Designing a minibinder against a Peribacillus DinB family protein

The target was a DinB family protein from Peribacillus. Its site combined helical surface, rich in aromatic residues and histidines, with neighbouring loops and short strands.

Target sequence: MESVADLQKRWERHRHVLQEVLKKIDDEYLHFSPWDGGMPLSALVIHITVSFDLFLAKVQNNPFTSSAPMDAHSMDELRSYFNQATEKTLQSFQGLSAENLGMTIEINEMEDTGANWLSTAIDHEIHHKGQVFTYARIVGVDSLPFFITKP

Starting minibinder, 73 residues: MTILERARIEAERIRRKYQTGKMTKAELKEAAEELKKLEELTKGDPELSAMVSKLLSNVLGEINAKEMAFNGN

Co-folded model of the target and the binder:
């Protein structure tokens, strides 16, 4: 079973890659979507932060709160938001305990342990990270980082 | 009791319930509808209006985040 530190480290190794990918995407692609009705890039990136923080708040038995903008107006704004949201999430991890991981938590009318919910949250972020890599490839980024941070 | 005093009491009741972190999706949707009504009733009190709008934003944000996370988007 993963400890709090193990879960945080696994999440950080994926989140840091997303921070690097966002540096490589030009401003003209802020709202890029690969198909009609697909999430624009800005919405996808905001969703990544909001959904992870929802899971983390529920595992900690805290209310969900959001400071996410409805939309970003530039890639600089999106990157700044993403970095600030990441720091807030890191601070929230400091309140996460082994007891939280062992308790049964209900999210969206489903029950699981806190550890399993947080693992689900990480899996969900990895899923969307794959989408961000695909978006970046489609818009012409040619030097993407390795998919997980190096030791 | 004035309309604003009643609105404050109801908004604070919803806020307290929300702060438990345990509202179901159905309860969140009901709260959103009540908060929309309270947003109209509180326009005359900027501080109360700001609190109601922030709470509504959090409630709608949670509903949307759950729908996006659990519906395969």
């Amino acid at each position: 079973m993963e400890s709090v530190a193990d879960l945080q480290k696994r999440w950080e190794r994926h989140r840091h890659v997303l921070q690097e990918v966002l540096k490589k995407i030009d401003d003209e692609y802020l709202h890029f979507s690969p198909w009609d009705g697909g999430m624009p890039l800005s919405a996808l990136v905001i969703h990544i932060t909001v959904s992870f923080d929802l899971f983390l708040a529920k595992v900690q038995n805290n209310p969900f709160t959001s400071s996410a903008p409805m939309d970003a107006h530039s890639m600089d704004e999106l990157r700044s938001y993403f970095n600030q949201a990441t720091e807030k999430t890191l601070q929230s991890f400091q309140g996460l305990s082994a007891e939280n991981l062992g308790m049964t938590i209900e999210i969206n009318e489903m029950e699981d342990t806190g550890a399993n919910w947080l693992s689900t949250a990480i899996d969900h972020e990895i899923h969307h990270k794959g989408q961000v890599f695909t978006y970046a490839r489609i818009v012409g980024v040619d030097s993407l980082p390795f998919f997980i941070t190096k030791p | 009791m004035t309309i604003l005093e009643r609105a404050r009491i109801e908004a604070e009741r919803i806020r307290r319930k929300y702060q438990t972190g345990k509202m179901t999706k159905a309860e969140l949707k009901e709260a959103a509808e009540e908060l929309k009504k309270l947003e109209e009733l509180t326009k005359g009190d900027p501080e109360l209006s700001a609190m109601v709008s922030k709470l509504l934003s959090n409630v709608l944000g949670e509903i949307n985040a759950k729908e996006m996370a659990f519906n395969g988007n």

The binder began by leaning mainly on its third helix, with help from the first two helices and the loop between them. All structures and outcomes here were predicted rather than measured, and real binding may differ.

Design 1. The short version for lysine 54 to arginine, glutamate 62 to phenylalanine and phenylalanine 70 to leucine was much weaker predicted binding. In the third helix, Lys54 had hydrogen-bonded to the target's Ser66 backbone, Glu62 had formed a salt bridge with target Lys58, and Phe70 had nestled against target Phe55, Ile107, Asn108, Met110 and Trp117. No reliable placement emerged, and blame could not be apportioned.

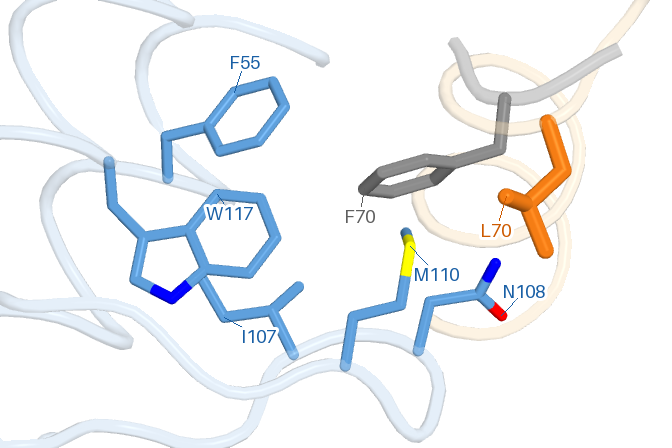
Phenylalanine 70 to leucine, overlaid on the earlier pose, with the old side chain gray, the new orange, and target Phe55, Ile107, Asn108, Met110 and Trp117 blue. These views use one predicted model apiece and draw its polar contacts as dashes; only those that persist from model to model count as bonds in the text.

Design 2. Bearing glutamine 19 to methionine and lysine 54 to isoleucine, the binder was predicted to bind far less strongly. First-helix Gln19 had only grazed target Pro63. Isoleucine could not replace lysine's hydrogen bond to target Ser66, but the pose was too uncertain to confirm that explanation.

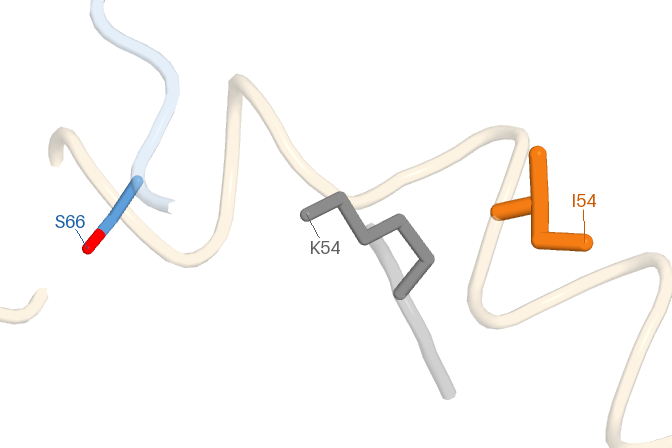
Lysine 54 to isoleucine, overlaid on the earlier pose near target Ser66.

Design 3. The asparagine 73 to aspartate variant lost predicted affinity. Both versions of this terminal residue brushed target Met39, His127 and His128, so the contacts did not explain why added negative charge fared worse.

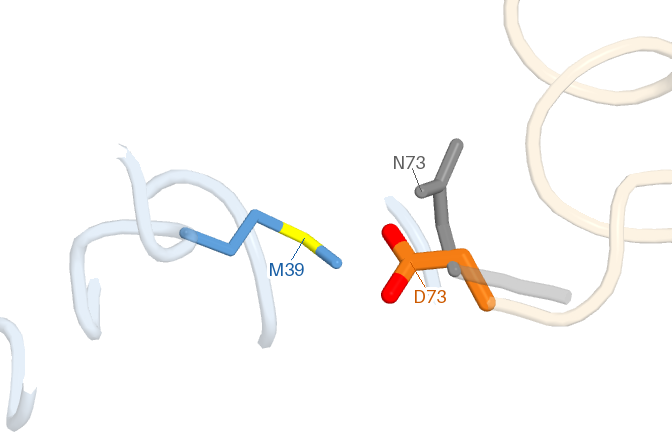
Asparagine 73 to aspartate beside target Met39.

Design 4. Carrying glutamine 19 to alanine, the binder was impaired in predicted binding. Alanine still grazed target Pro63. Elsewhere, the third helix gained contacts with target His47, Val50 and Leu54, while binder Lys25 lost its hydrogen bond to target Asn108. Additional contacts did not guarantee improvement.

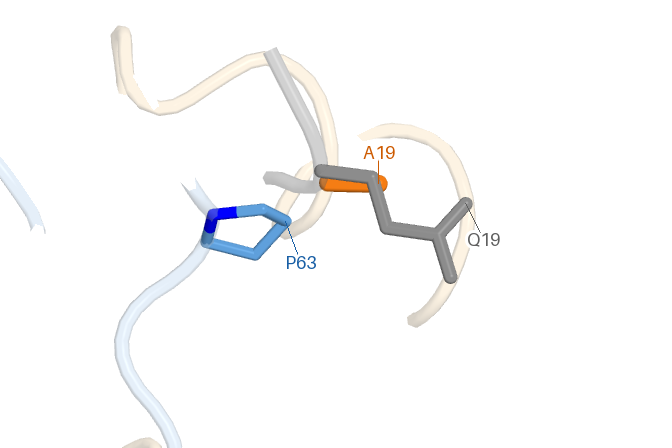
Glutamine 19 to alanine beside target Pro63.

Design 5. With glutamine 19 to phenylalanine, the modelled interaction suffered, and no trustworthy pose emerged. Small and bulky replacements had both fallen short of glutamine, which its faint contact with target Pro63 did not explain.

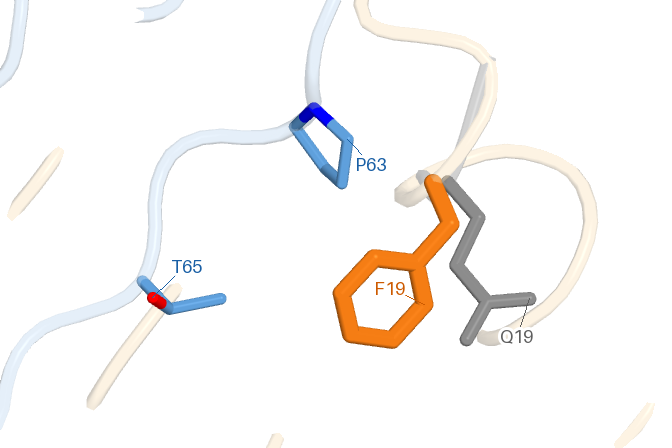
Glutamine 19 to phenylalanine, overlaid on the earlier pose near target Pro63 and Thr65.

Design 6. The glycine 61 to threonine variant far outperformed the running best in predicted binding, and replaced it. Glycine, in the third helix, had scarcely reached target Phe64, whereas threonine packed against it, probably filling empty space. Binder Lys66 and Ala69 also settled against target Leu54 and His124, respectively.

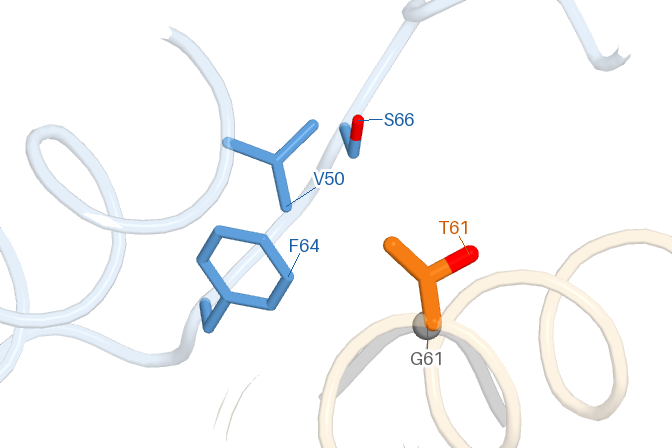
Glycine 61 to threonine among target Val50, Phe64 and Ser66.

Design 7. For glutamate 62 to tyrosine with alanine 69 to glutamine, the short version was much worse predicted binding. Glu62 had lain against target Leu54 and Phe64 while pairing with Lys58, and Ala69 had touched target His124. Tyrosine removed the pairing charge and both changes added bulk, but no dependable pose showed which mattered.

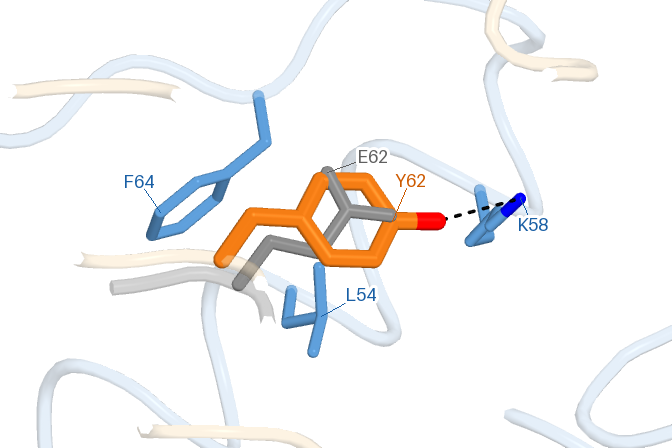
Glutamate 62 to tyrosine near target Leu54, Lys58 and Phe64.

Design 8. Bearing glutamate 62 to valine, lysine 66 to glutamine and methionine 68 to leucine, the binder was expected to bind much less strongly. Valine kept target Phe64 but lost Leu54 and the salt bridge. Glutamine still touched target Leu54, while leucine lost methionine's hold on target Met39 and His47. The binder shifted, pulling Thr61 off target Phe64.

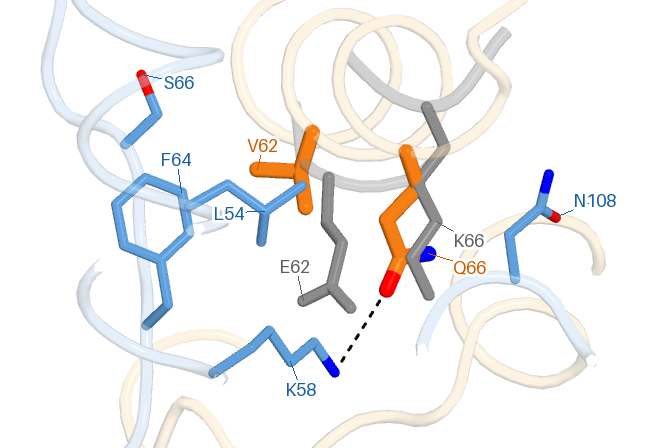
Glutamate 62 to valine and lysine 66 to glutamine near target Leu54, Lys58, Phe64 and Asn108.

Design 9. The variant combining tyrosine 18 to arginine, asparagine 58 to aspartate and phenylalanine 70 to isoleucine lost much of its predicted affinity and could not be placed reliably. Tyr18 and Asn58 had hydrogen-bonded to the backbone of target Phe64 and Ser66, respectively. Aspartate lacks asparagine's donor group, and isoleucine offered target Phe55 and Trp117 no ring, so several causes were plausible.

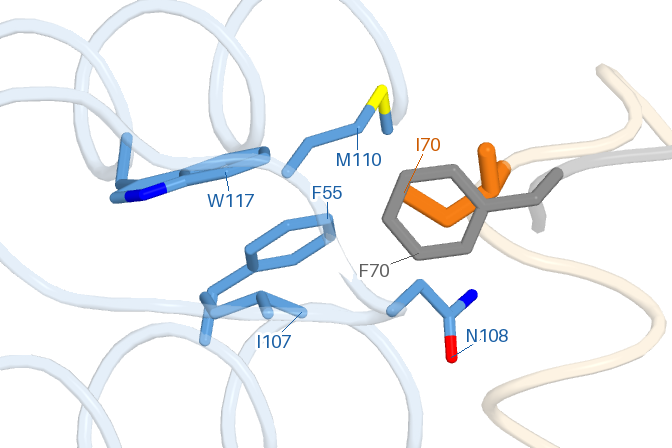
Phenylalanine 70 to isoleucine near target Phe55, Ile107, Asn108, Met110 and Trp117.

Design 10. Carrying tyrosine 18 to phenylalanine and lysine 66 to aspartate, the binder was severely impaired in predicted binding, with its position unresolved. Phenylalanine lacked the hydroxyl for bonding to target Phe64's backbone. Aspartate removed a positive charge near target Lys58, but also the long chain that had touched Leu54.

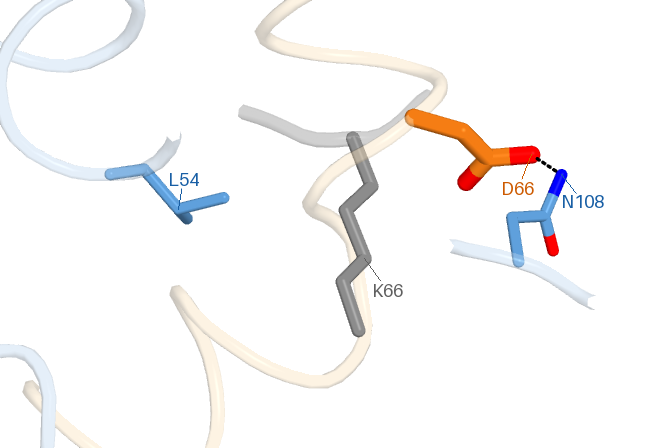
Lysine 66 to aspartate near target Leu54 and Asn108.

Design 11. With lysine 22 to serine and glutamate 62 to aspartate, the modelled interaction suffered badly. Loop residue Lys22 had hydrogen-bonded to target Asn61, and Glu62 had reached target Lys58. Either shorter replacement might have missed its partner, though no credible pose was available to check.

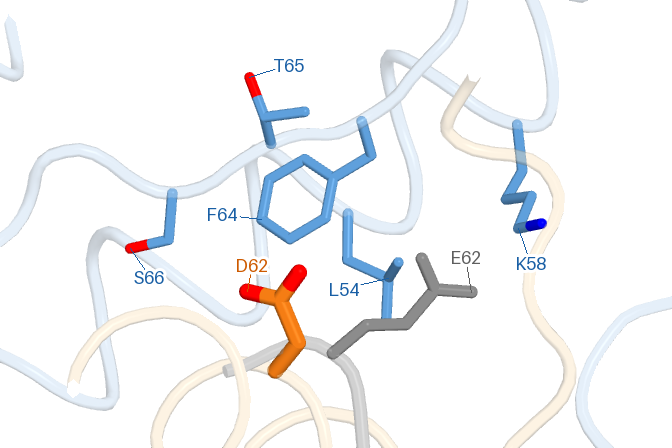
Glutamate 62 to aspartate near target Leu54, Lys58 and Phe64.

Design 12. The variant with glycine 21 to threonine and alanine 69 to isoleucine outperformed the running best in predicted binding, and both changes were kept. In the loop, threonine traded glycine's backbone hydrogen bond with target Lys58 for packing against Asn61, Asn62 and Pro63. Isoleucine met target Ser51 and Phe55 instead of His124, and binder Asn73's backbone now bonded to target His47 and His124. Closer packing at either position could have helped.

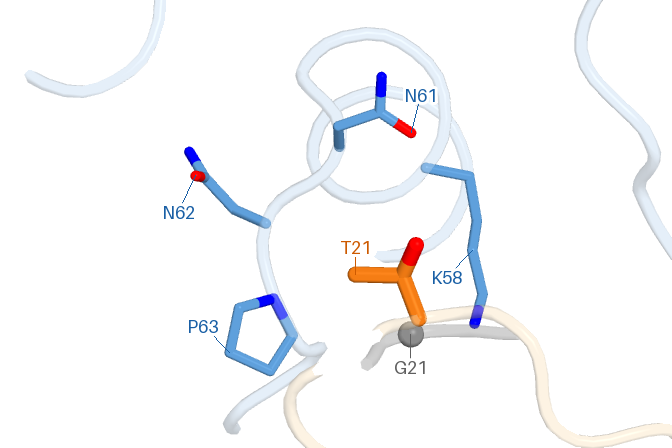
Glycine 21 to threonine among target Lys58, Asn61, Asn62 and Pro63.

Design 13. The short version for arginine 15 to asparagine, serine 57 to histidine and lysine 66 to asparagine was likely better binding, and this became the running best. Position 15 stayed off the target. Unlike serine, third-helix His57 reached the backbone of target Ser66 and Ala68 with hydrogen bonds. Asn66 bonded to target Asn108 and presumably relieved repulsion from Lys58. The individual contributions remained unknown.

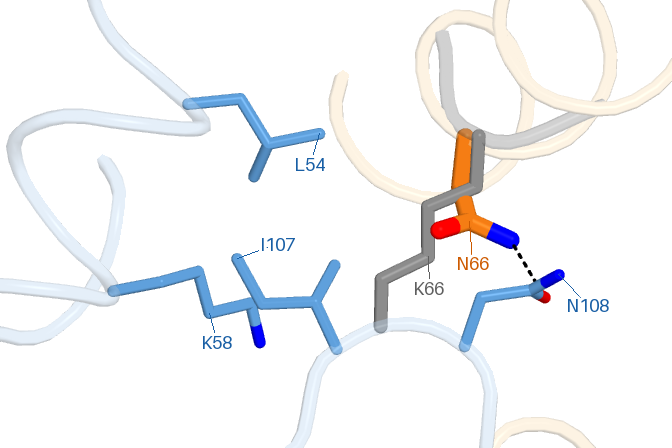
Lysine 66 to asparagine near target Leu54, Lys58, Ile107 and Asn108.

Design 14. Bearing glutamate 62 to isoleucine and isoleucine 69 to lysine, the binder was predicted to bind far less strongly. It adopted a different pose in which neither residue held the target. Losing the salt bridge and presenting a charge to target Phe55 were both possible causes.

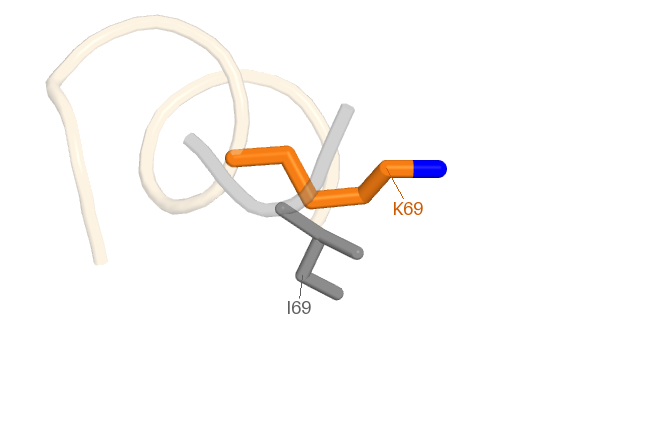
Isoleucine 69 to lysine, with the old binder overlaid on the new pose and no target residue near enough to draw.

Design 15. The isoleucine 69 to glutamate variant lost predicted affinity sharply. Glutamate hydrogen-bonded to target Ser51 and His124 but abandoned Phe55. Binder Phe70 also left that ring, and Asn66 lost target Asn108. The new bonds apparently could not repay the lost packing and the cost of partly burying a charge.

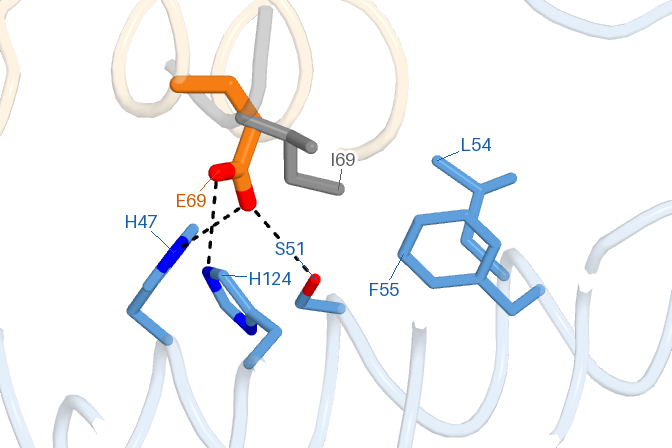
Isoleucine 69 to glutamate among target His47, Ser51, Leu54, Phe55 and His124.

Design 16. Carrying glutamate 62 to phenylalanine and isoleucine 69 to methionine, the binder was greatly impaired in predicted binding. Phenylalanine touched target Leu54, Lys58 and Phe64, and methionine added Leu54 and His124 to isoleucine's partners. However, the salt bridge vanished, as did binder Asn73's backbone bonds, suggesting that broader packing was insufficient compensation.

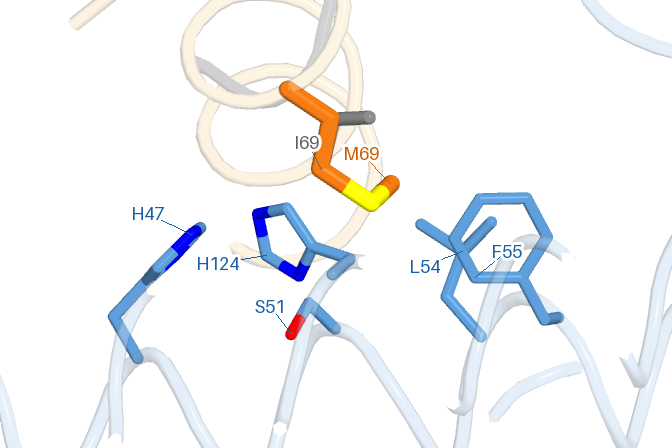
Isoleucine 69 to methionine among target His47, Ser51, Leu54, Phe55 and His124.

Design 17. With alanine 65 to serine, the modelled interaction suffered. Alanine, in the third helix, had skimmed target Val50 and Leu54. Serine also brushed His47 and Ser51 but made no hydrogen bond, and binder Asn73's backbone bonds disappeared. An unpartnered hydroxyl probably suited this greasy spot poorly.

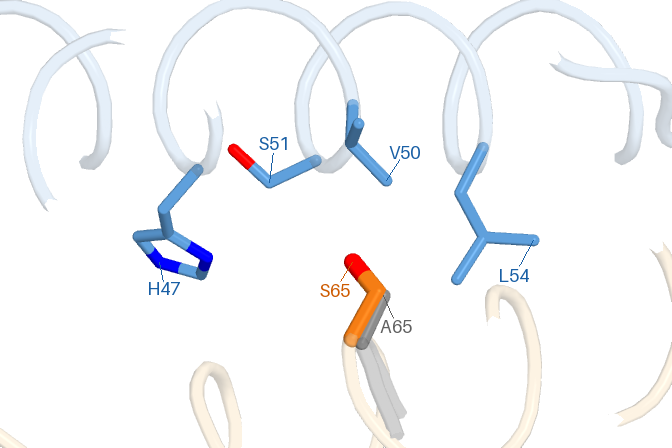
Alanine 65 to serine among target His47, Val50, Ser51 and Leu54.

Design 18. The variant with histidine 57 to lysine, asparagine 58 to glutamine and glutamate 62 to leucine underperformed the running best in predicted binding. Lysine bonded to target Ala68's backbone but not Ser66's, while glutamine preserved asparagine's contacts. Leucine retained packing on target Leu54 and Phe64 without the salt bridge. Either lost interaction might have mattered.

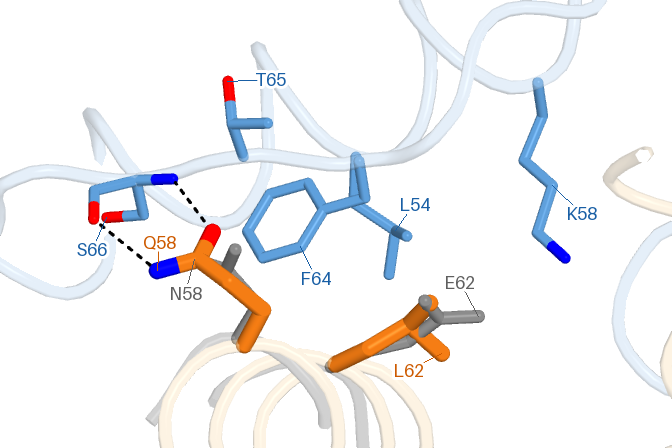
Asparagine 58 to glutamine and glutamate 62 to leucine near target Leu54, Lys58, Phe64, Thr65 and Ser66.

Design 19. The short version for lysine 25 to arginine was likely no real change in binding, so lysine stayed. From the second helix, arginine kept the hydrogen bond to target Asn108, packed against it and added a salt bridge with Glu109. Competition from water may have offset these additions.

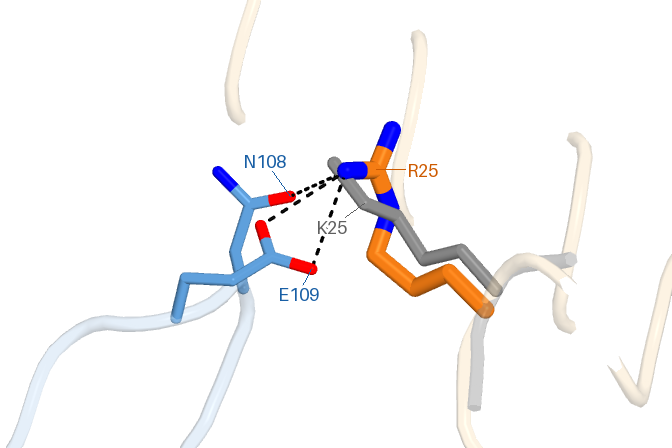
Lysine 25 to arginine beside target Asn108 and Glu109.

The overall best was design 13, which included the changes from designs 6 and 12. It had a confidently modelled interface and was predicted to bind far better than the start.

Final sequence: MTILERARIEAERINRKYQTTKMTKAELKEAAEELKKLEELTKGDPELSAMVSKLLHNVLTEINANEMIFNGN

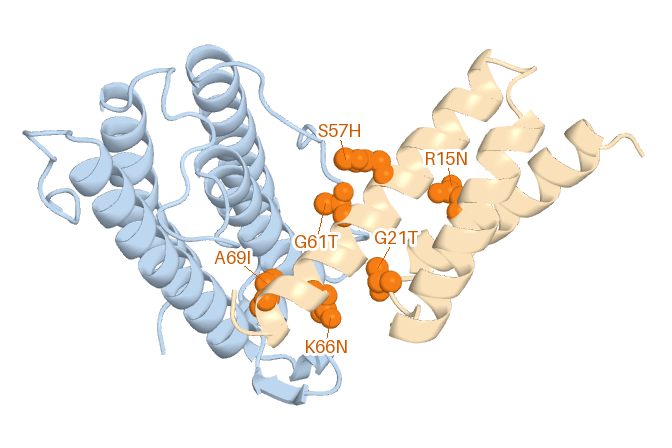
The final complex, with the target pale blue, the binder pale orange and side chains differing from the start as orange spheres.

The predictions favored a closely packed third helix: threonine at binder position 61 against target Val50 and Phe64, methionine at 68 against Met39 and His47, nonpolar isoleucine at 69 against Phe55, and aromatic phenylalanine at 70 against Phe55 and Trp117. Around this core, they favored hydrogen bonds from binder Tyr18, His57 and Asn58 to the target's loop backbone, Thr21 beside target Pro63, neutral Asn66 facing target Asn108, and lysine or arginine at 25. Every design replacing binder Glu62, the partner of target Lys58, fared worse, although always alongside other changes.

The clearest things to avoid, from changes made alone, were glutamate at binder position 69, serine at 65, aspartate at 73, and alanine or phenylalanine at 19. Overall, the predictions favored filling gaps beside the target's aromatic rings while preserving the surrounding polar contacts.